# Designing a minibinder for a nucleotidyltransferase

The target is a nucleotidyltransferase from unclassified Candidatus Margulisiibacteriota.

Target sequence: MQTPHQIQLDNFKNSFDRLVEVLERNIEDDDIVLDATIQRFEFTFENSWKTIKLVLKDQGIECLSPRECIKQAFRYGWILDEDTFLNLLEARNLTSHTYAKPIALTVYRTIKQNASAFEYLYKKIRELYL

Starting binder: DSEEEEELEKLLEELENLIRAARLAVKQIGSSNSGEIEEELDAIEEMVKAAAEEGNSEQLEELKEILIAMLEALQEEQEQQ

Computed backbone of the complex, before any changes:
């Protein structure tokens, strides 16, 4: 029987693995690679902060926005660098405007440079439930 | 008319998002000239506000071209890191 934590952790891990898979591709091969990267990033980012929110709720703390959840996760040591995740948040906010190629490329490079922050977060949260 | 106002609103939204993208790109570079680039973005943002108040869509289009060129230069610098 899976707990809500285990289900959300699995969702987070699965979306992150799919993001990593497409980041190994070359965006010069096809615009589809760029679009897929952005879409999979959106899922991964949403799962990352929903995972933080769920874990904080178990500790009696509620965060009502991705930004607030990120700040709390940093305070608890689950995020190594708060600015890295705040930059990922800004990239997430720009994803609805990636119809402009220069914006899409900025978002892509932000994702590629900072995606390891999702892995660090996943591992820290997973340790809480071992 | 409402069509012209809608087109101006779209142009302003594009400019706002280009500025946000440029600021994000500057944060990724972390170079010694990032403060100078941030000051230039501040100045461009002020020029966008002034042109918008005047309804000067020609100047807004010129600022858009400047921002796109800045983003391309920032992306090239990111590749060197």
């Amino acid at each position: 029987m899976q707990t809500p934590h285990q289900i959300q952790l699995d969702n987070f891990k699965n979306s992150f693995d799919r993001l990593v898979e497409v980041l190994e591709r070359n965006i010069e091969d096809d615009d589809i690679v760029l679009d897929a990267t952005i879409q999979r990033f959106e899922f991964t980012f949403e799962n990352s902060w929903k995972t933080i929110k769920l874990v904080l709720k178990d500790q009696g703390i509620e965060c009502l926005s991705p930004r607030e959840c990120i700040k709390q996760a940093f305070r608890y040591g689950w995020i190594l660098d708060e600015d890295t995740f705040l930059n990922l948040l800004e990239a997430r906010n720009l994803t609805s405007h990636t119809y402009a190629k220069p914006i899409a490329l900025t978002v892509y490079r932000t994702i590629k440079q900072n995606a390891s922050a999702f892995e660090y977060l996943y591992k820290k949260i997973r340790e809480l439930y071992l | 008319d409402s069509e012209e106002e809608e087109e101006l609103e779209k142009l302003l939204e594009e400019l706002e998002n280009l500025i946000r993208a440029a600021r994000l790109a500057v944060k990724q570079i972390g170079s010694s000239n990032s403060g100078e680039i941030e000051e230039e973005l501040d100045a461009i943002e002020e020029m966008v506000k002034a042109a918008a108040e005047e309804g000067n869509s020609e100047q807004l289009e010129e600022l858009k071209e400047i921002l796109i060129a800045m983003l391309e230069a920032l992306q090239e610098e990111q590749e060197q890191q």

All structures and binding outcomes here come from computation, not measurement.

## L24→K

Q: What does L24→K do in the binder's first helix?

A: The mutant is predicted to bind far worse. L24 nestles among target N87, E90, A91, T106 and T110, whereas lysine yields no reliable binding arrangement. Burying a charge here is probably costly.

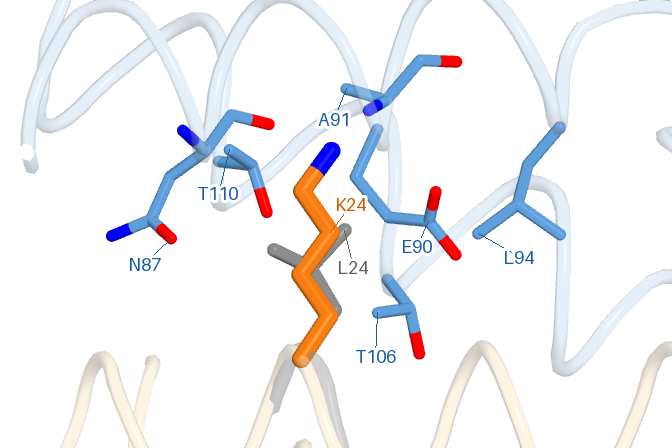
L24→K overlaid on the earlier pose near target A91 and T106, with the old side chain gray, the new one orange and target residues blue. Only one of the repeated predictions is pictured each time, with dashes for its possible hydrogen bonds; only those that persist from model to model count as bonds in the text.

## L24→A

Q: How does the small, uncharged replacement L24→A fare?

A: Predicted affinity falls sharply. Again the binder cannot be placed reliably, suggesting that the site needs leucine's bulk as well as its nonpolar character.

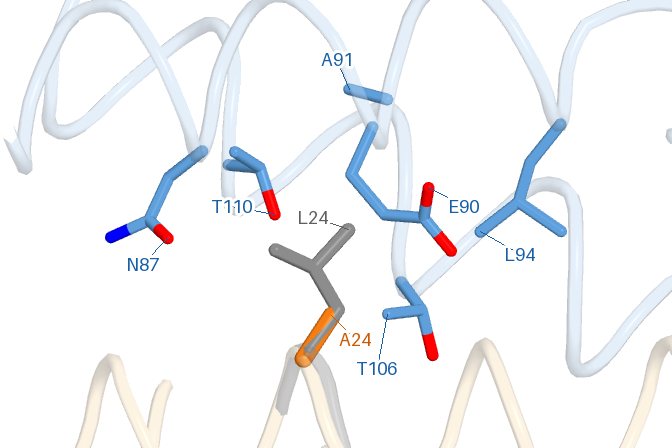
L24→A overlaid on the earlier pose near target A91, T106 and T110.

## Q75→L

Q: What follows from Q75→L in the third helix?

A: This mutant is far superior by the score and becomes the baseline. Q75 hydrogen-bonds to target T106 and the backbone of P102, and touches L105. Leucine gives up both bonds and rests against L105 and T106, while binder Q28 gains a backbone hydrogen bond to target Q113. Covering this largely nonpolar patch seems worth more than the lost bonds.

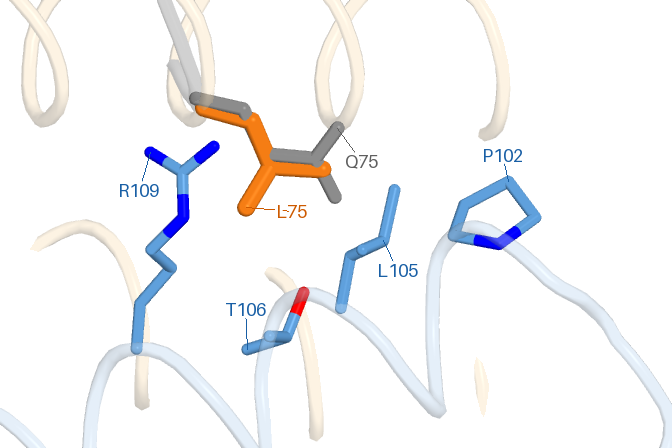
Q75→L beside target P102, L105 and T106.

## Q78→I

Q: And Q78→I, a turn further along?

A: Predicted affinity rises, and the replacement is kept. Isoleucine loses glutamine's hydrogen bond to target Q113 but stays against R109, whose carbon chain may suit a nonpolar neighbor.

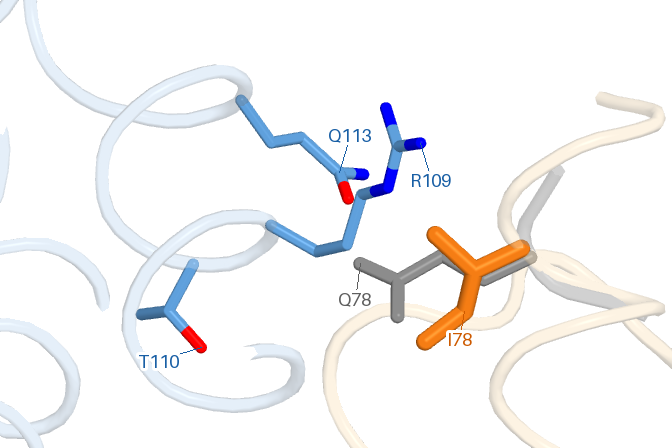
Q78→I beside target R109 and Q113.

## R20→T and K27→S

Q: What happens when R20→T and K27→S come together?

A: The mutant is predicted to bind far worse. T20 still meets target L94 but lacks arginine's salt bridge to E90, and S27 only grazes target N87, which lysine lay against. Contacts also shift at binder N17, A21 and Q28. Neither replacement can be blamed individually.

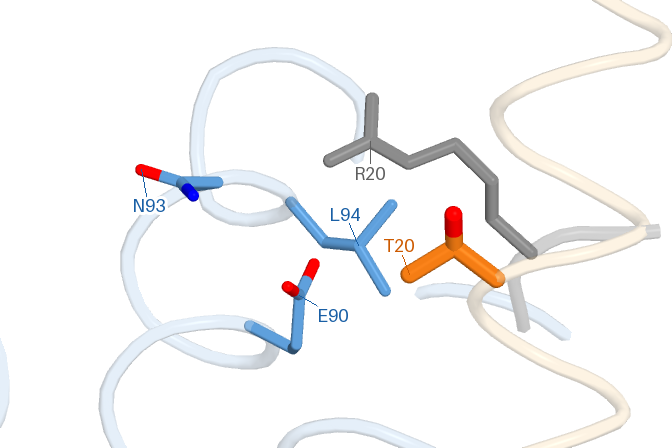
R20→T beside target E90, N93 and L94.

## Q28→T

Q: How does Q28→T compare with the baseline?

A: It is inferior by the score. Threonine keeps the backbone hydrogen bond to target Q113 and forms a bond with T110, but loses glutamine's snug fit against T110 and its bond to N114. It may be too short to cover this surface.

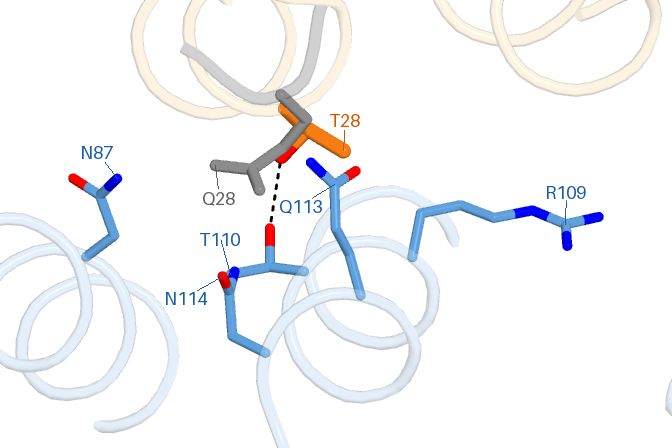
Q28→T beside target T110, Q113 and N114.

## N17→A and Q28→M

Q: What comes of pairing N17→A with Q28→M?

A: The mutant is predicted to bind better, and both replacements join the baseline. A17 still touches target H97, without asparagine's hydrogen bond. M28 gives up bonds to target Q113 and N114 to lie along R109, T110 and Q113, while binder K27 switches to hydrogen bonding with target N87. Methionine's flexible, nonpolar chain plausibly helps, but the credit cannot be divided.

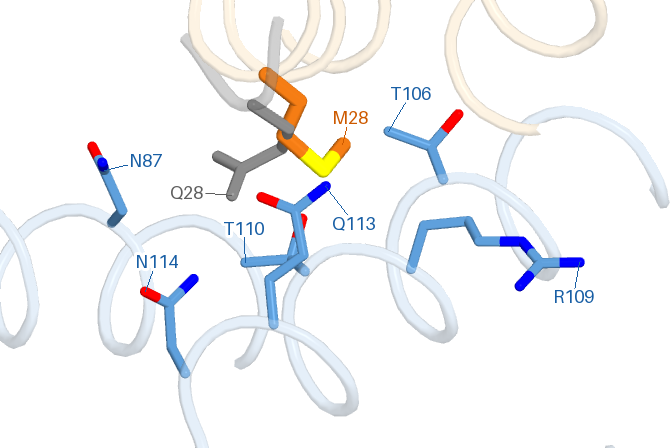
Q28→M beside target R109, T110 and Q113.

## L71→Y

Q: What is the effect of L71→Y in the third helix?

A: Predicted affinity falls steeply. Tyrosine retains leucine's contact with target P102 and adds a hydrogen bond to T106. However, binder A21, K27 and M28 lose interactions with target T106, N87 and Q113, respectively. The ring may nudge the first helix out of place.

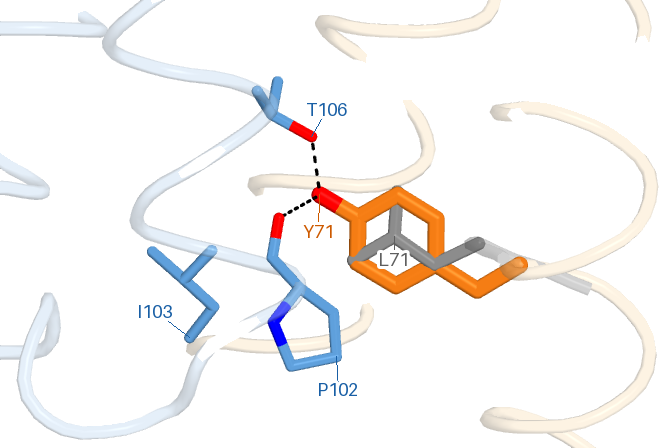
L71→Y beside target P102, I103 and T106.

## E4→A

Q: Does E4→A, near the binder's N-terminus, matter?

A: Predicted affinity is essentially unchanged, so E4 stays. Neither side chain makes lasting contact with the target.

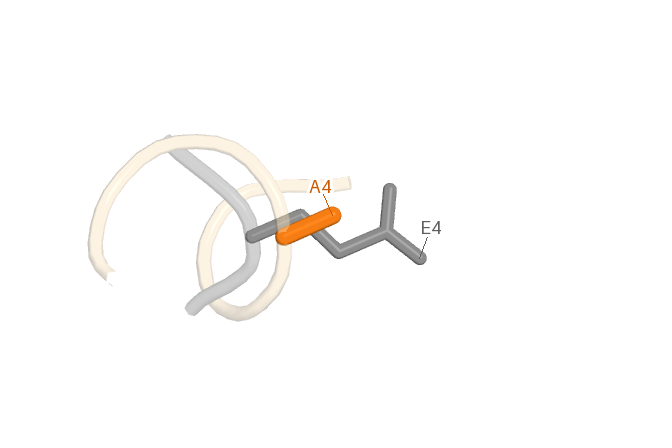
E4→A, with no target residue near enough to show.

## R20→K

Q: Where does R20→K leave the design?

A: The mutant is about level by the score, and R20 remains. Lysine touches target E90 but loses the salt bridge and the L94 contact, and binder A21 parts from target I103. These interactions appear dispensable, so the missing salt bridge alone probably does not explain the R20→T, K27→S result.

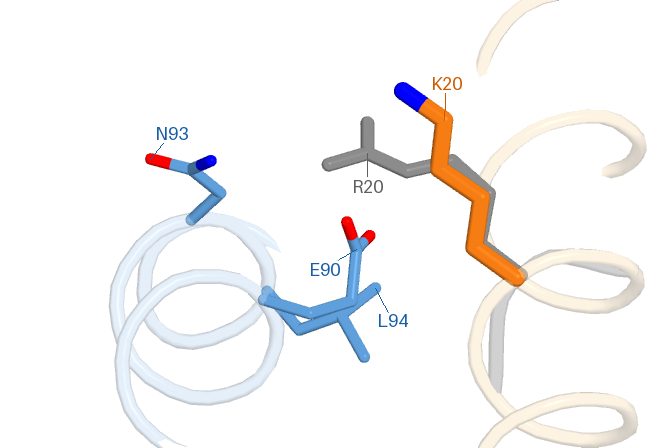
R20→K beside target E90, N93 and L94.

## E72→D

Q: What about shortening an acidic side chain with E72→D?

A: The mutant is predicted to bind about equally well and is not adopted. Both residues merely brush target P102, leaving little to gain or lose.

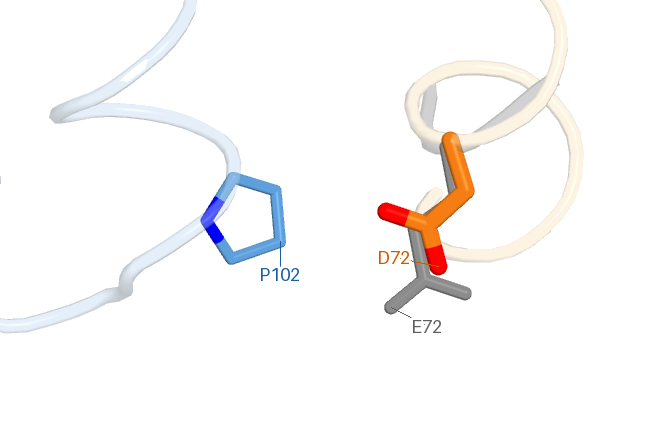
E72→D near target P102.

## L24→F

Q: How does the aromatic replacement L24→F perform?

A: It is far inferior by the score. Phenylalanine keeps target N87 and E90 and reaches L94, but abandons A91, T106 and T110. The binder's A21 contact with target I103 and K27 bond to target N87 also disappear. Shape seems to matter as much as hydrophobicity.

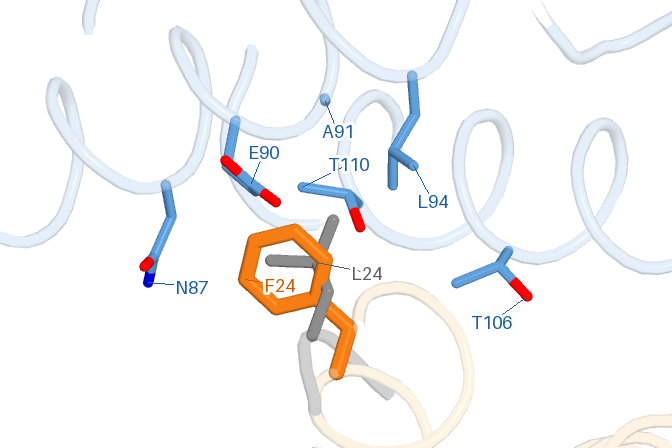
L24→F among target N87, E90, A91, L94, T106 and T110.

## A21→D

Q: What does A21→D do, a turn away from binder L24?

A: Predicted affinity drops greatly. Alanine sits against target I103 and T106, while aspartate gives no dependable model of the complex. A larger, charged group is probably hard to bury there.

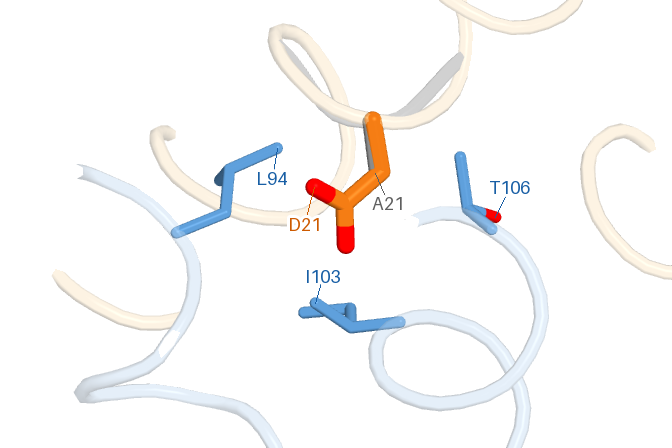
A21→D overlaid on the earlier pose near target L94, I103 and T106.

## E14→M

Q: How does E14→M play out at the edge of the interface?

A: Predicted affinity holds roughly steady, and E14 is retained. Glutamate skims target Y99, whereas methionine settles against Y99 and A100. Binder A21 loses target I103, which might offset the gain, though the contacts do not settle this.

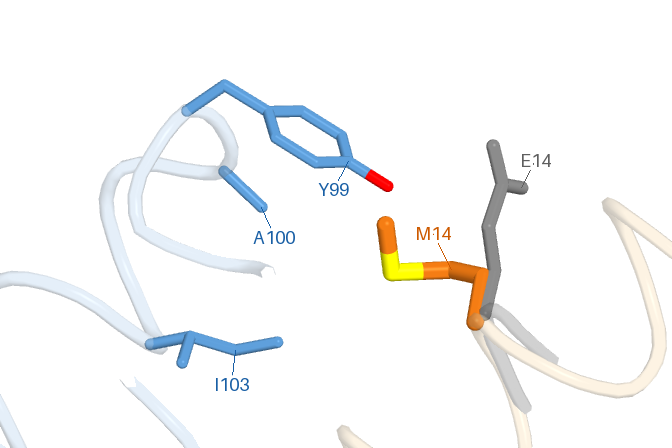
E14→M beside target Y99, A100 and I103.

## L24→R

Q: What results from L24→R, next to the target's acidic E90?

A: This mutant is predicted to bind far worse. Arginine forms a salt bridge with target E90, hydrogen-bonds to N87 and touches T106 and T110, but loses A91. The polar bonds apparently cannot make up for leucine's nonpolar fit.

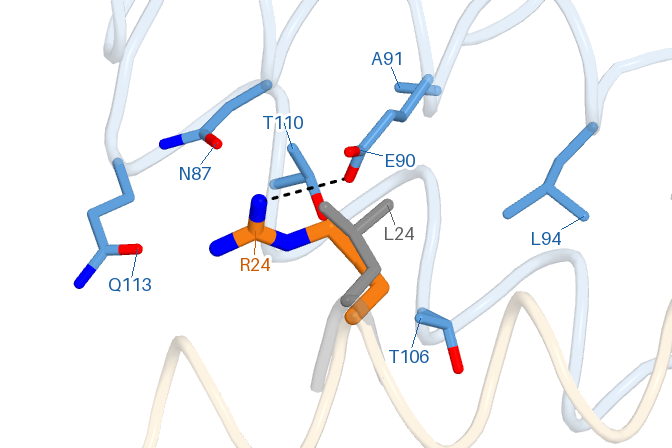
L24→R among target N87, E90, A91, T106 and T110.

## M28→Y

Q: How does M28→Y measure up?

A: Predicted affinity falls. Tyrosine keeps target T110 and Q113 and hydrogen-bonds to N114, but loses R109, while binder L24 slips away from target E90. A rigid ring may follow this surface less well than methionine.

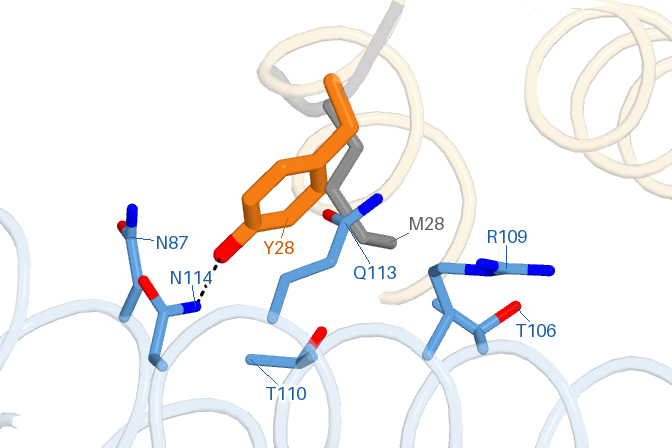
M28→Y beside target R109, T110, Q113 and N114.

## M28→W

Q: And M28→W, with its double ring?

A: By the score, it is far inferior. Tryptophan also keeps target T110 and Q113 while losing R109. Binder E14 and L71 gain target Y99 and I103, respectively, but binder L75 loses target T106, suggesting that the extra bulk shifts the binder's seating.

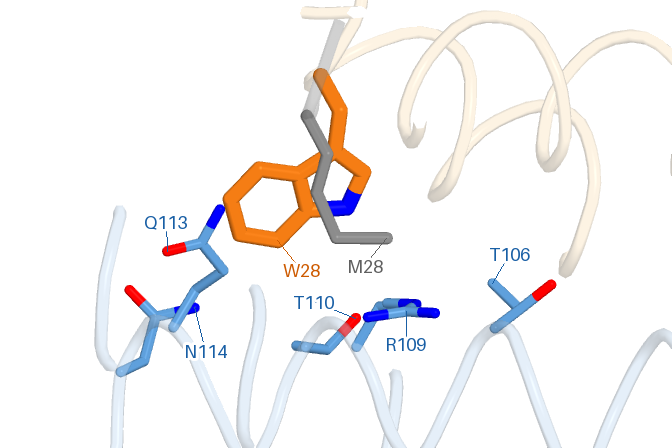
M28→W beside target T106, R109, T110 and Q113.

## The final design

The best design carries N17→A, Q28→M, Q75→L and Q78→I. It is predicted to bind far better than the starting binder, with a confidently modelled interface.

Final binder: DSEEEEELEKLLEELEALIRAARLAVKMIGSSNSGEIEEELDAIEEMVKAAAEEGNSEQLEELKEILIAMLEALLEEIEQQ

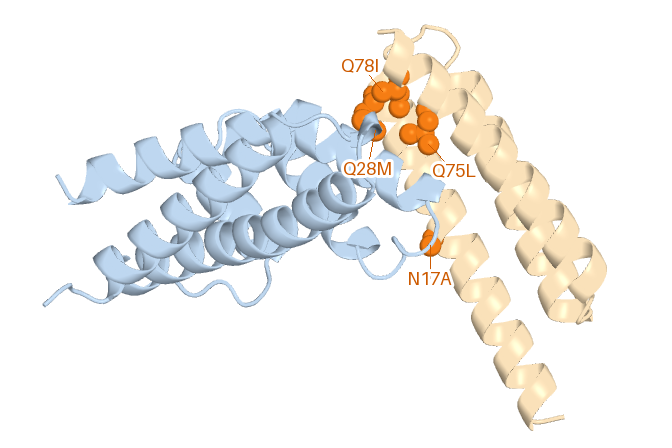
The final complex, with the target pale blue, the binder pale orange and side chains that differ from the start as orange spheres.

## What this target wants

The predictions favor well-fitted nonpolar side chains on the binder's first and third helices. In the first, position 24 wants leucine between target A91, T106 and T110, and position 21 favors small alanine over aspartate against I103 and T106. Position 28 appears best served by flexible methionine along target R109, T110 and Q113, though it was only introduced alongside A17.

In the third helix, the predictions favor leucines at 71 and 75 over the target's P102, L105 and T106 patch, and isoleucine at 78 against R109. Binder R20, K27 and E79 add polar links to target E90, N87 and R109, none shown to be essential by itself. Binder positions 4, 14 and 72 tolerate the replacements tried, as does 20 with lysine.

The predictions argue against charge at 21 or 24, shrinking 24 or 28, shortening 20 and 27 together, and aromatic rings at 24, 28 or 71. Here, a new hydrogen bond or salt bridge does not appear to repay a poorer fit.